Designing a minibinder against a bacterial GNAT family N-acetyltransferase

The target was a bacterial GNAT family N-acetyltransferase: MELWAITDRSRREVMEFLARQWGSDVMVSGGRSIRLTGLDGFAAVEDGTVTGAVTFLVEGEECEVVSLDSVNENRGTGSALLSAAVSAAKGKGCHMVYLYTTNDNARAMRFYQKRGFDMAAFFRGAVERARKIKPEILLTGEDGIPIRHEIRFERLL

The starting minibinder: QEFKIRFLDNYDEEELEELLEEIVRFRRENPELDDEDAYERFRDEYRDRYPGFSDNDFILAFFYAAIYLREQNR

In silico complex, binder last:
């Protein structure tokens, strides 16, 4: 297994992975569009293929984790990618890391809360508004739960 | 089973090996620290010794070694 910093050279491969996972190179969360190109991040690579990535955006003293994805759940890759992003944010002087997940994604909520994130805000209907910008967002998640709302999670550093 | 880190193309392979060996030694000497606390301690003591690495590549090397050590223990 390899880990990459997201650089100009590795960015194409990472962006292709993220586009496959998310349907485009644009993420819509917290009421804004964020283009994944140009973000800092890290990627996990196996046999020449990207298998996970974290992207993040530092603005002042706050960091948003914009995306976190991993296909190999039994290796702790997602946890290592998140910890690397948090460590990078600390090194840049951030005092808080935040992210958004959707109401259907109980697995993500469990994952982040186990890692020091707490629920900070609920945004009723945020996903329905996001579909106006990104129509490829699925209507339902795993187990058929309608995807309608965002929850903001925060971790103080 | 070879693990390779892909960094920027212009890194020195011998210096990278020295860094990885130092990280492994540090983790073995401090097994009680979680990954983030271990990184902060390591950075505070060793960052200045490896000025050829960007901050992101230094972080990457540390967390690569953490995954590597877990896989060795499986």
């Amino acid at each position: 297994m390899e880990l990459w910093a997201i650089t100009d050279r590795s960015r194409r491969e990472v962006m292709e992975f993220l586009a496959r996972q998310w349907g485009s190179d644009v993420m819509v969360s917290g009421g804004r569009s964020i283009r994944l190109t140009g973000l800092d991040g890290f990627a996990a690579v196996e046999d020449g293929t990207v298998t996970g990535a974290v992207t993040f955006l530092v603005e002042g003293e706050e960091c948003e984790v914009v995306s976190l994805d991993s296909v190999n759940e039994n290796r702790g890759t997602g946890s290592a990618l998140l910890s690397a992003a948090v460590s990078a944010a600390k090194g840049k002087g951030c005092h808080m890391v935040y992210l958004y997940t959707t109401n259907d994604n109980a697995r993500a909520m469990r994952f982040y809360q186990k890692r020091g994130f707490d629920m900070a805000a609920f945004f009723r209907g945020a996903v329905e508004r996001a579909r106006k910008i990104k129509p490829e967002i699925l209507l339902t998640g795993e187990d058929g739960i309608p995807i309608r709302h965002e929850i903001r999670f925060e971790r103080l550093l | 089973q070879e693990f390779k880190i892909r960094f920027l193309d212009n890194y020195d392979e011998e210096e990278l090996e020295e860094l990885l060996e130092e990280i492994v030694r540090f983790r073995r000497e401090n097994p009680e620290l979680d990954d983030e606390d271990a990184y902060e301690r390591f950075r505070d003591e060793y960052r200045d010794r490896y000025p050829g690495f960007s901050d992101n590549d230094f972080i990457l090397a540390f967390f690569y070694a953490a995954i590597y050590l877990r896989e060795q223990n499986r």

All structures and binding effects described here were inferred by computation, and none was measured.

1. The first step made the binder mutations F3N, E36K and L60Q, and their predicted effect on binding was unfavorable. They replaced hydrophobic side chains with amides at loop position 3 and at position 60 in helix 3, and reversed a charge in helix 2. Neither the starting design nor the variant could be placed reliably on the target, so no contact explained the result. The starting design remained the template, the best design so far and the basis for the next step.

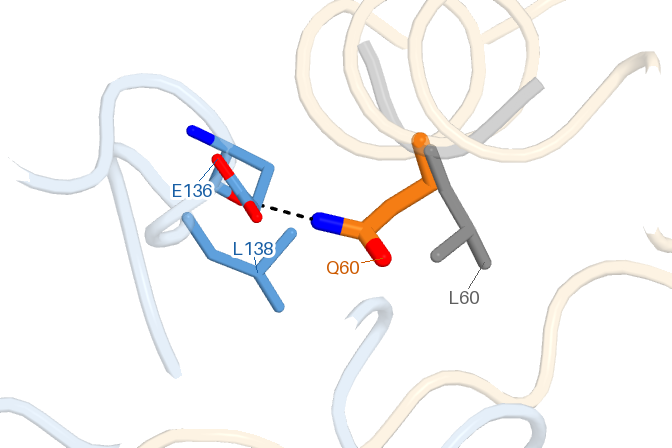
L60Q near target E136 and L138, with the old binder laid onto the new pose; the old side chain is gray, the new one orange and the target residues blue. Throughout, dashed lines are the polar contacts of just the one model drawn; the discussion ignores those that don't recur across predictions.

2. For D9A, Y39F and N56I, the computed call was no real difference. This variant did adopt a defined position: F39 in helix 2 lay against target S87, I56 in helix 3 met target F42, and A9 in the loop found no lasting partner. Isoleucine is a reasonable neighbor for an aromatic ring, but the set brought no net gain and was not kept.

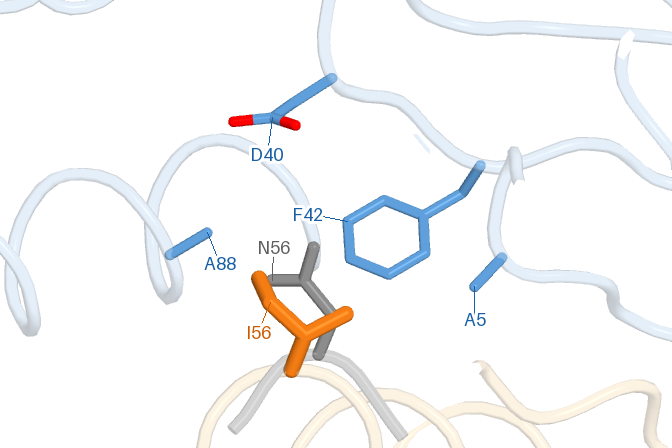
N56I with target A5, D40, F42 and A88.

3. The K4N, I59Y and L60I variant was predicted to be a weaker binder than the template. It removed a positive charge from the loop and put a large ring beside a β-branched residue in helix 3. The binding geometry was uncertain before and after, leaving the cause open.

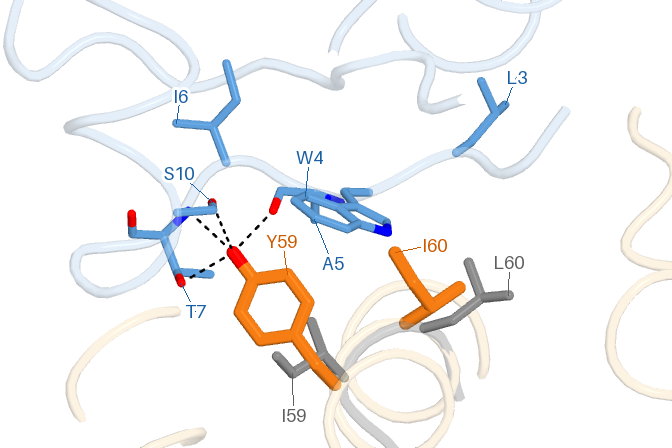
I59Y and L60I near target L3, W4 and A5, with the old binder laid onto the new pose.

4. The modelled effect of F3L, R6K and E36D on binding was unfavorable. Each mutation preserved chemical class, hydrophobic or basic in the loop and acidic in helix 2, while altering shape or reach. Such details can matter, but without a dependable model of either complex the loss could not be traced to a contact.

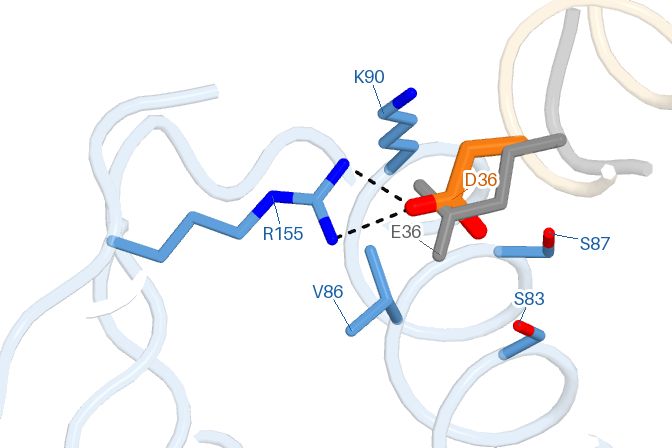
E36D with target S83, V86, S87, K90 and R155.

5. For E36S, Y64F and E71Y, the prediction was worse binding. The binder gave up acidic groups in helices 2 and 3, lost the hydroxyl at position 64 and gained a ring at position 71. Its placement on the target stayed unresolved and offered no explanation.

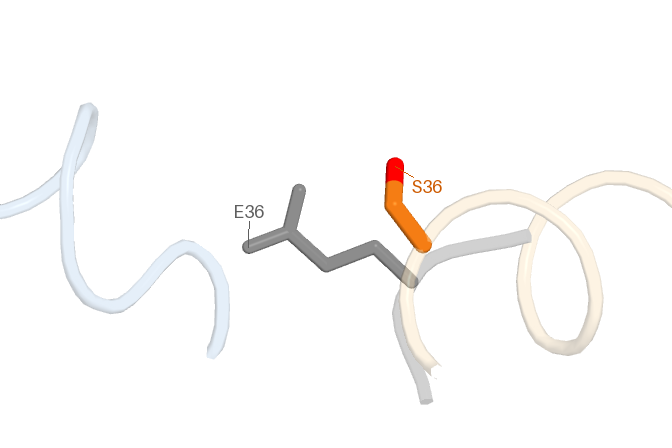
E36S, with the old binder laid onto the new pose and no target residue close enough to draw.

6. The R6Y, L60Q and F63L variant was expected to bind more weakly than the template. Tyrosine replaced a charged loop residue, while helix 3 received a polar amide and lost an aromatic ring. Reduced hydrophobic surface on that helix may have mattered, although there were no trustworthy contacts to test the idea against.

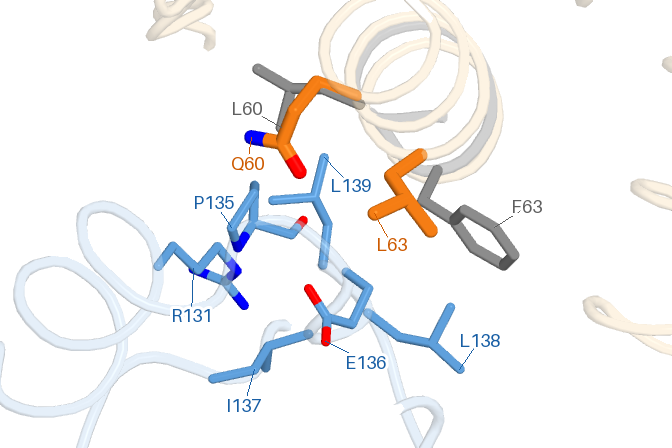
F63L and L60Q near target R131 and P135 through L139, with the old binder laid onto the new pose.

7. The computed effect of E36Q and F63M on binding was unfavorable. Glutamine kept roughly the size of the helix 2 glutamate without its charge, and methionine replaced a rigid ring in helix 3 with a flexible chain. Again no clear binding arrangement emerged, and the two effects could not be separated. The starting design was still the template.

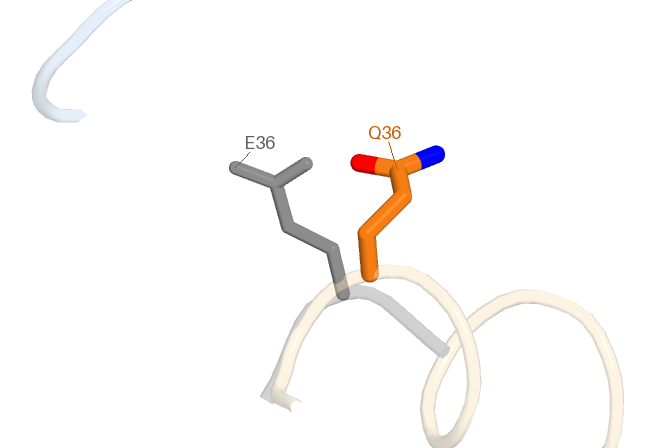
E36Q, with the old binder laid onto the new pose and no target residue within drawing range.

8. For E40D alone, the computed call was better binding. Where the template had lacked a settled position, the variant docked with D40 in helix 2 forming a salt bridge to target K90. Aspartate carries the same charge as glutamate on a chain one methylene shorter, so the benefit plausibly came from where the carboxylate was held. This variant became the template.

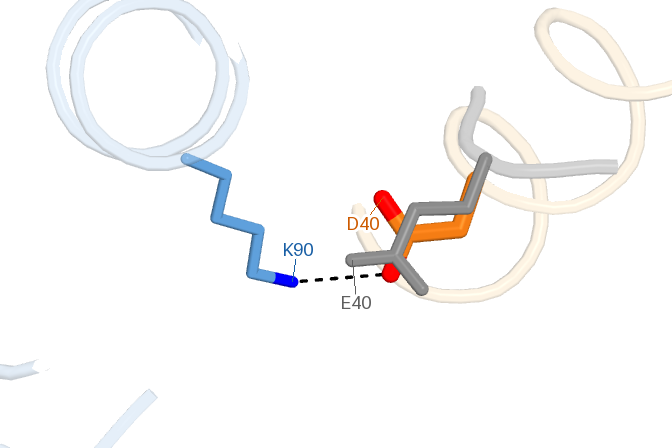
E40D with target K90.

9. The L8F variant was modelled as a weaker binder than the new template. In the binder's loop, L8 had nestled against target W4, R9 and S10 and made a backbone hydrogen bond to that arginine. F8 kept the hydrogen bond but lost the packing, which suggested that a flat, larger ring fitted this spot less well than leucine.

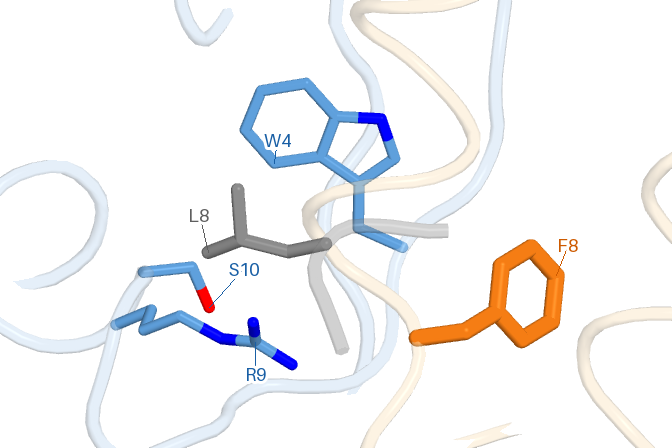
L8F with target W4, R9 and S10.

10. The predicted effect of R6N and E71K on binding was strongly unfavorable. In the template, loop residue R6 formed a salt bridge with target E2, and E71 in helix 3 formed one with target R75. The mutations neutralized the first binder charge and reversed the second, and the variant no longer docked convincingly. Lost charge pairing was a likely cause, though the share of each mutation was unknown.

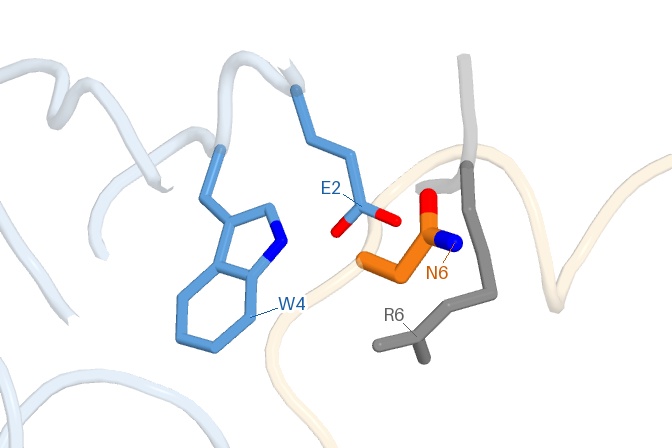
R6N near target E2 and W4, with the variant laid onto the earlier design's pose.

11. For L8G and I59V, the prediction was much worse binding. Binder L8 had rested on target W4, R9 and S10, while I59 in helix 3 covered target A84, S87 and A88. Glycine removed the loop side chain and added flexibility, and valine shortened the reach toward the target helix. Thinning both patches at once may explain why the variant had no reliable placement.

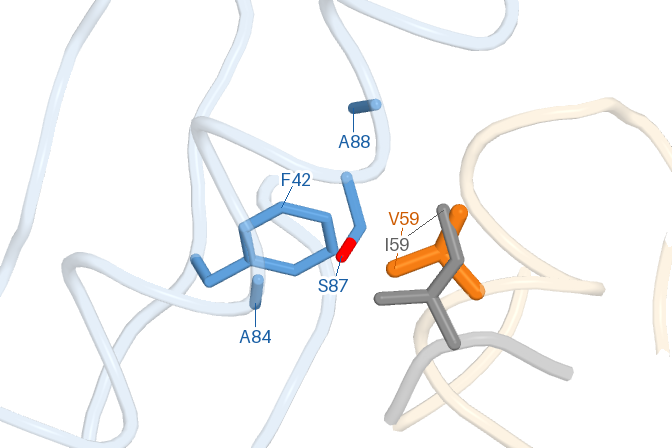
I59V with target F42, A84, S87 and A88.

12. The R49K and F63M variant was predicted to be a much stronger binder than the template. Position 49 in helix 2 had no persistent target contact with either side chain. In helix 3, F63 had touched target S83, A84 and S87, whereas M63 lay over target A80, S83 and A84. Elsewhere, binder K4 gained a backbone-to-backbone hydrogen bond with target M1, binder I5 gained packing against target M1 and E2, and binder L60 lost touch with target A5. Flexible methionine may have let the binder settle differently, but it was not tested alone and had been part of a losing pair in step 7. Both mutations joined E40D in the template.

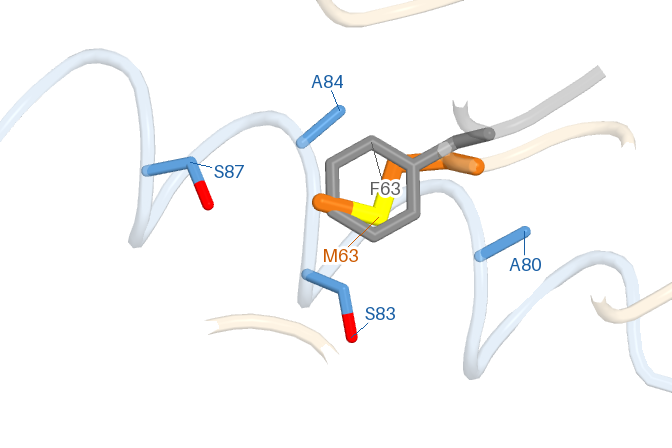
F63M with target A80, S83, A84 and S87.

13. The modelled effect of N56S and L60A, both in helix 3, was unfavorable to binding. N56 had contacted target A5 and F42, and the shorter serine kept only the latter. A60 still reached target L3, W4 and F42, as leucine had. Binder I59 and Y64 gained contacts with target F42 and E2, respectively, but binder K4 and I5 lost their hold on target M1 and E2. The smaller side chains seemed to have traded loop contacts for helix contacts, at a net cost in this setting.

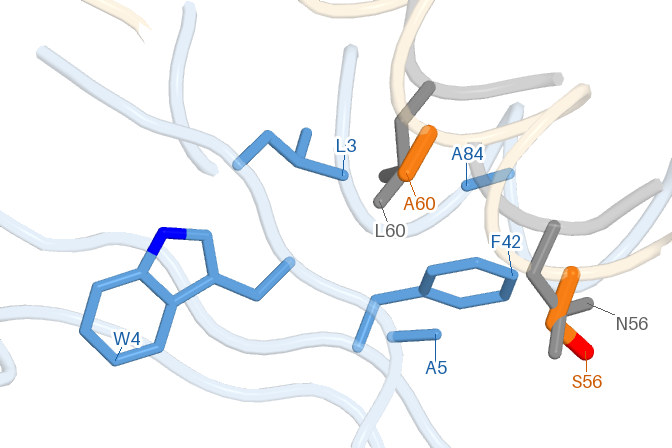
L60A and N56S with target L3, W4, A5, F42 and A84.

14. For I5N alone, the computed call was much worse binding. Loop residue I5 had lain along target M1, E2 and L3, and with asparagine there the complex lost its defined arrangement. The side chains are similar in size but differ sharply in polarity, so this template probably depended on nonpolar packing between its loop and the start of the target chain.

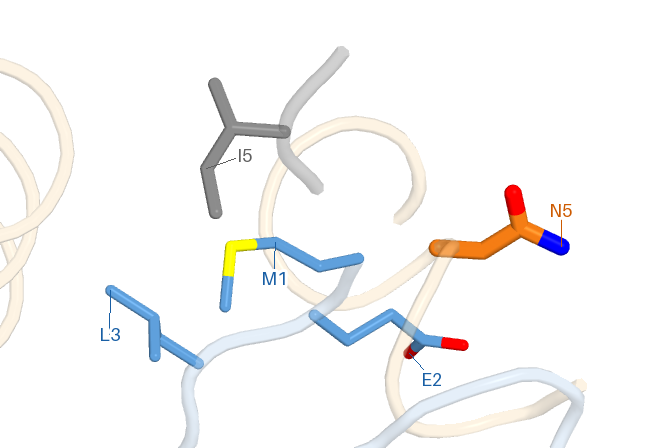
I5N near target M1, E2 and L3, with the variant laid onto the earlier design's pose.

15. The D48E and M63Y variant was expected to be a weaker binder than the template. Position 48 in helix 2 had no stable target partner before or after. Y63 kept the packing against target S83 and A84, gave up target A80 and added a hydrogen bond to target S87. The contacts of binder K4 and I5 with target M1 and E2 disappeared again. The new hydrogen bond apparently did not offset the other changes, and the template stayed as it was.

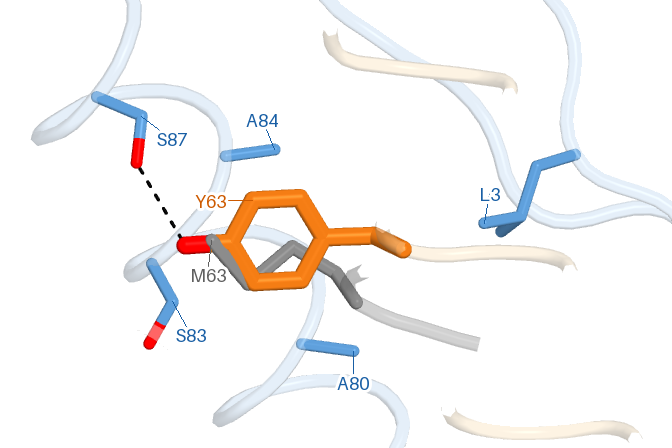
M63Y with target L3, A80, S83, A84 and S87.

16. The predicted effect of E36G, L60M and E71D on binding was strongly unfavorable. Binder E36 had packed against target S83, V86 and R155, with a hydrogen bond to the serine and a salt bridge to the arginine. Glycine could supply none of those side-chain interactions and also tends to destabilize helices. Methionine altered the shape facing target L3, W4 and F42, and aspartate shortened the acid that had paired with target R75. Any of these could have contributed to the loss of a credible docking position.

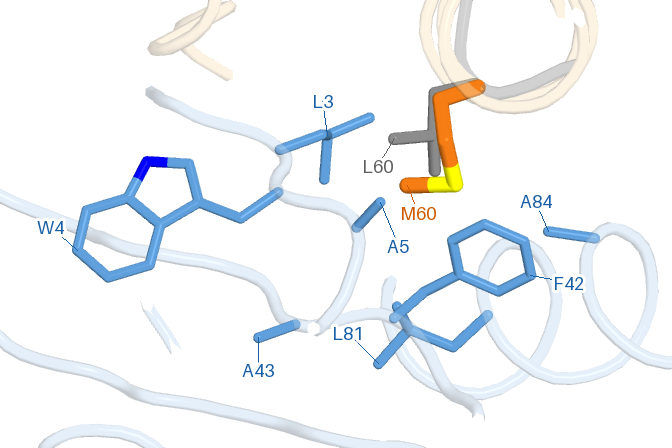
L60M near target L3, W4, A5 and F42, with the variant laid onto the earlier design's pose.

17. For F7A, L60A and M63Y, the prediction was better binding. The binder shifted on the target. In the loop, F7 had touched target L3, whereas A7 touched target W4. In helix 3, A60 kept target L3, W4 and F42 and added target A5. Y63 left target A80, packed against target L3, S83 and A84, and hydrogen-bonded to target S87. Binder I59 gained target F42 and binder Y64 gained target E2 and W4, while binder K4 and I5 released target M1 and E2. L60A and M63Y had each appeared in a losing variant that shed those same loop contacts, so context mattered. One reading was that trimming positions 7 and 60 made room for tyrosine to reach target L3, although no variant isolated the cause. All three mutations entered the template.

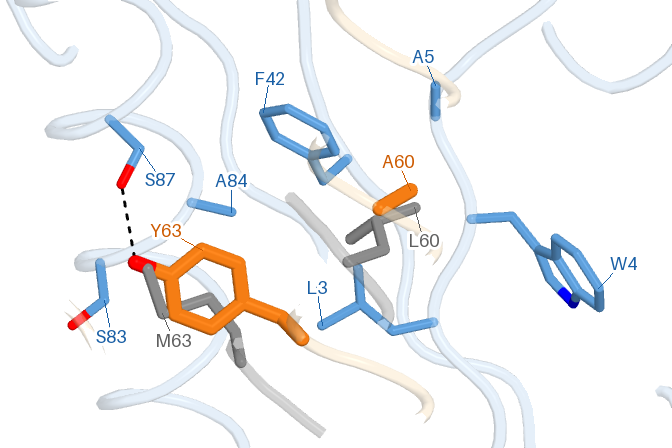
L60A and M63Y with target L3, W4, A5, F42, S83, A84 and S87.

18. The I5N, N10E and N56S variant was modelled as a weaker binder than the template. By now binder I5 only grazed target W4, and N5 made no lasting contact. Loop position 10, previously unengaged, gained packing and a salt bridge with target R9. In helix 3, N56 had rested against target F42, whereas S56 merely brushed target A5 and F42, and binder A60 lost target A5. Looser packing may have outweighed the new charge pair.

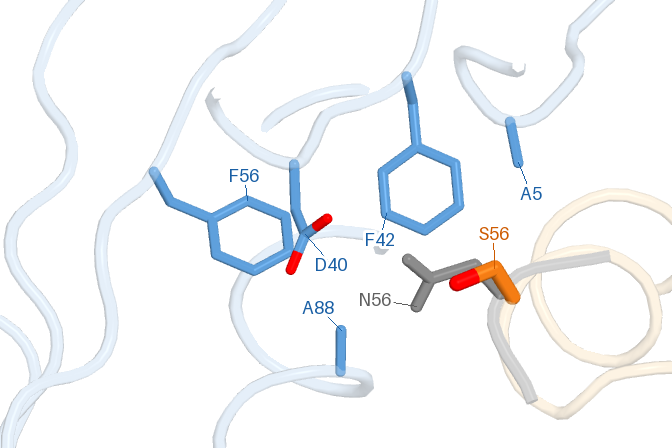
N56S with target A5, D40, F42, F56 and A88.

19. The computed effect of R27L on binding was essentially null. Neither arginine nor leucine at this helix 1 position engaged the target steadily, which was consistent with the indifference to a large chemical change. Binder E36 lost its packing against target V86 without an evident penalty. The mutation was not kept.

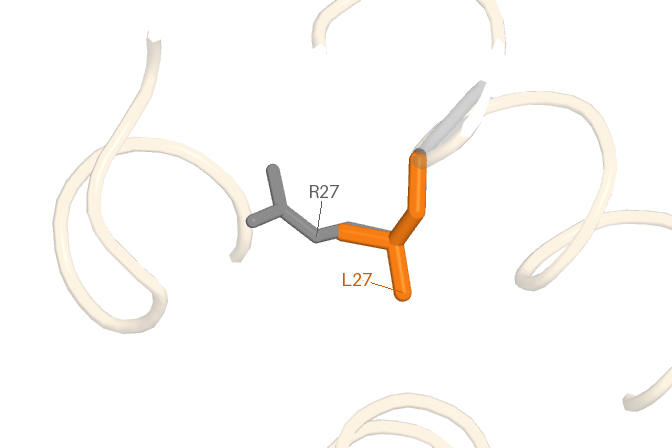
R27L, with no target residue near enough to draw.

The best design overall came from step 17 and was predicted to bind far better than the start, with a confidently modelled interface. It carried F7A, E40D, R49K, L60A and F63Y, the last reached by way of methionine.

Its sequence: QEFKIRALDNYDEEELEELLEEIVRFRRENPELDDEDAYDRFRDEYRDKYPGFSDNDFIAAFYYAAIYLREQNR

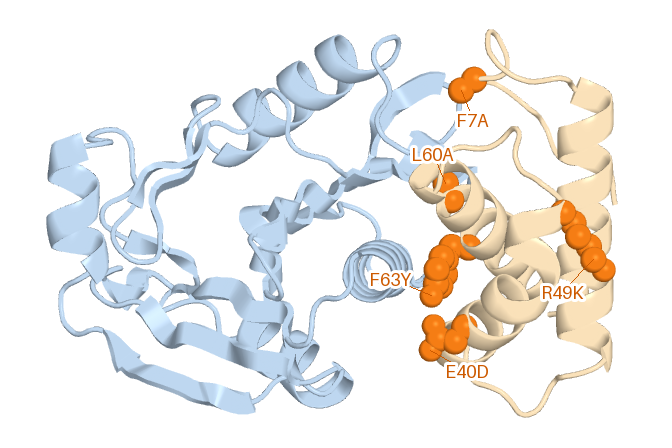
The whole final complex, with the target in pale blue, the binder in pale orange and the side chains that differ from the start as orange spheres.

Against this target, the predictions favored a largely nonpolar face on binder helix 3, with side chains sized to fit together. I59 spanned target F42, A84, S87 and A88, and small A60 sat against target L3, W4, A5 and F42. Y63 offered both a ring for target L3, S83 and A84 and a hydrogen bond to target S87. Around them, binder N56 met target F42, Y64 met target E2 and W4, I67 met target M1 and A80, and loop residue A7 met target W4. Alanine at 60 and tyrosine at 63 were favored only when introduced together with alanine at 7.

Around that core, the predictions favored acidic binder residues facing basic target residues: D9 with R9, E36 with R155, D40 with K90 and E71 with R75. The clearest evidence was for aspartate over glutamate at binder position 40, a mutation tested alone.

The predictions disfavored variants that replaced binder E36, I59 or E71, or shortened N56 to serine, although those mutations always came with others. In templates whose loop lay against the target, they also disfavored asparagine at binder position 5 and phenylalanine at position 8. An added hydrogen bond or salt bridge did not by itself secure better predicted binding when packing was lost elsewhere.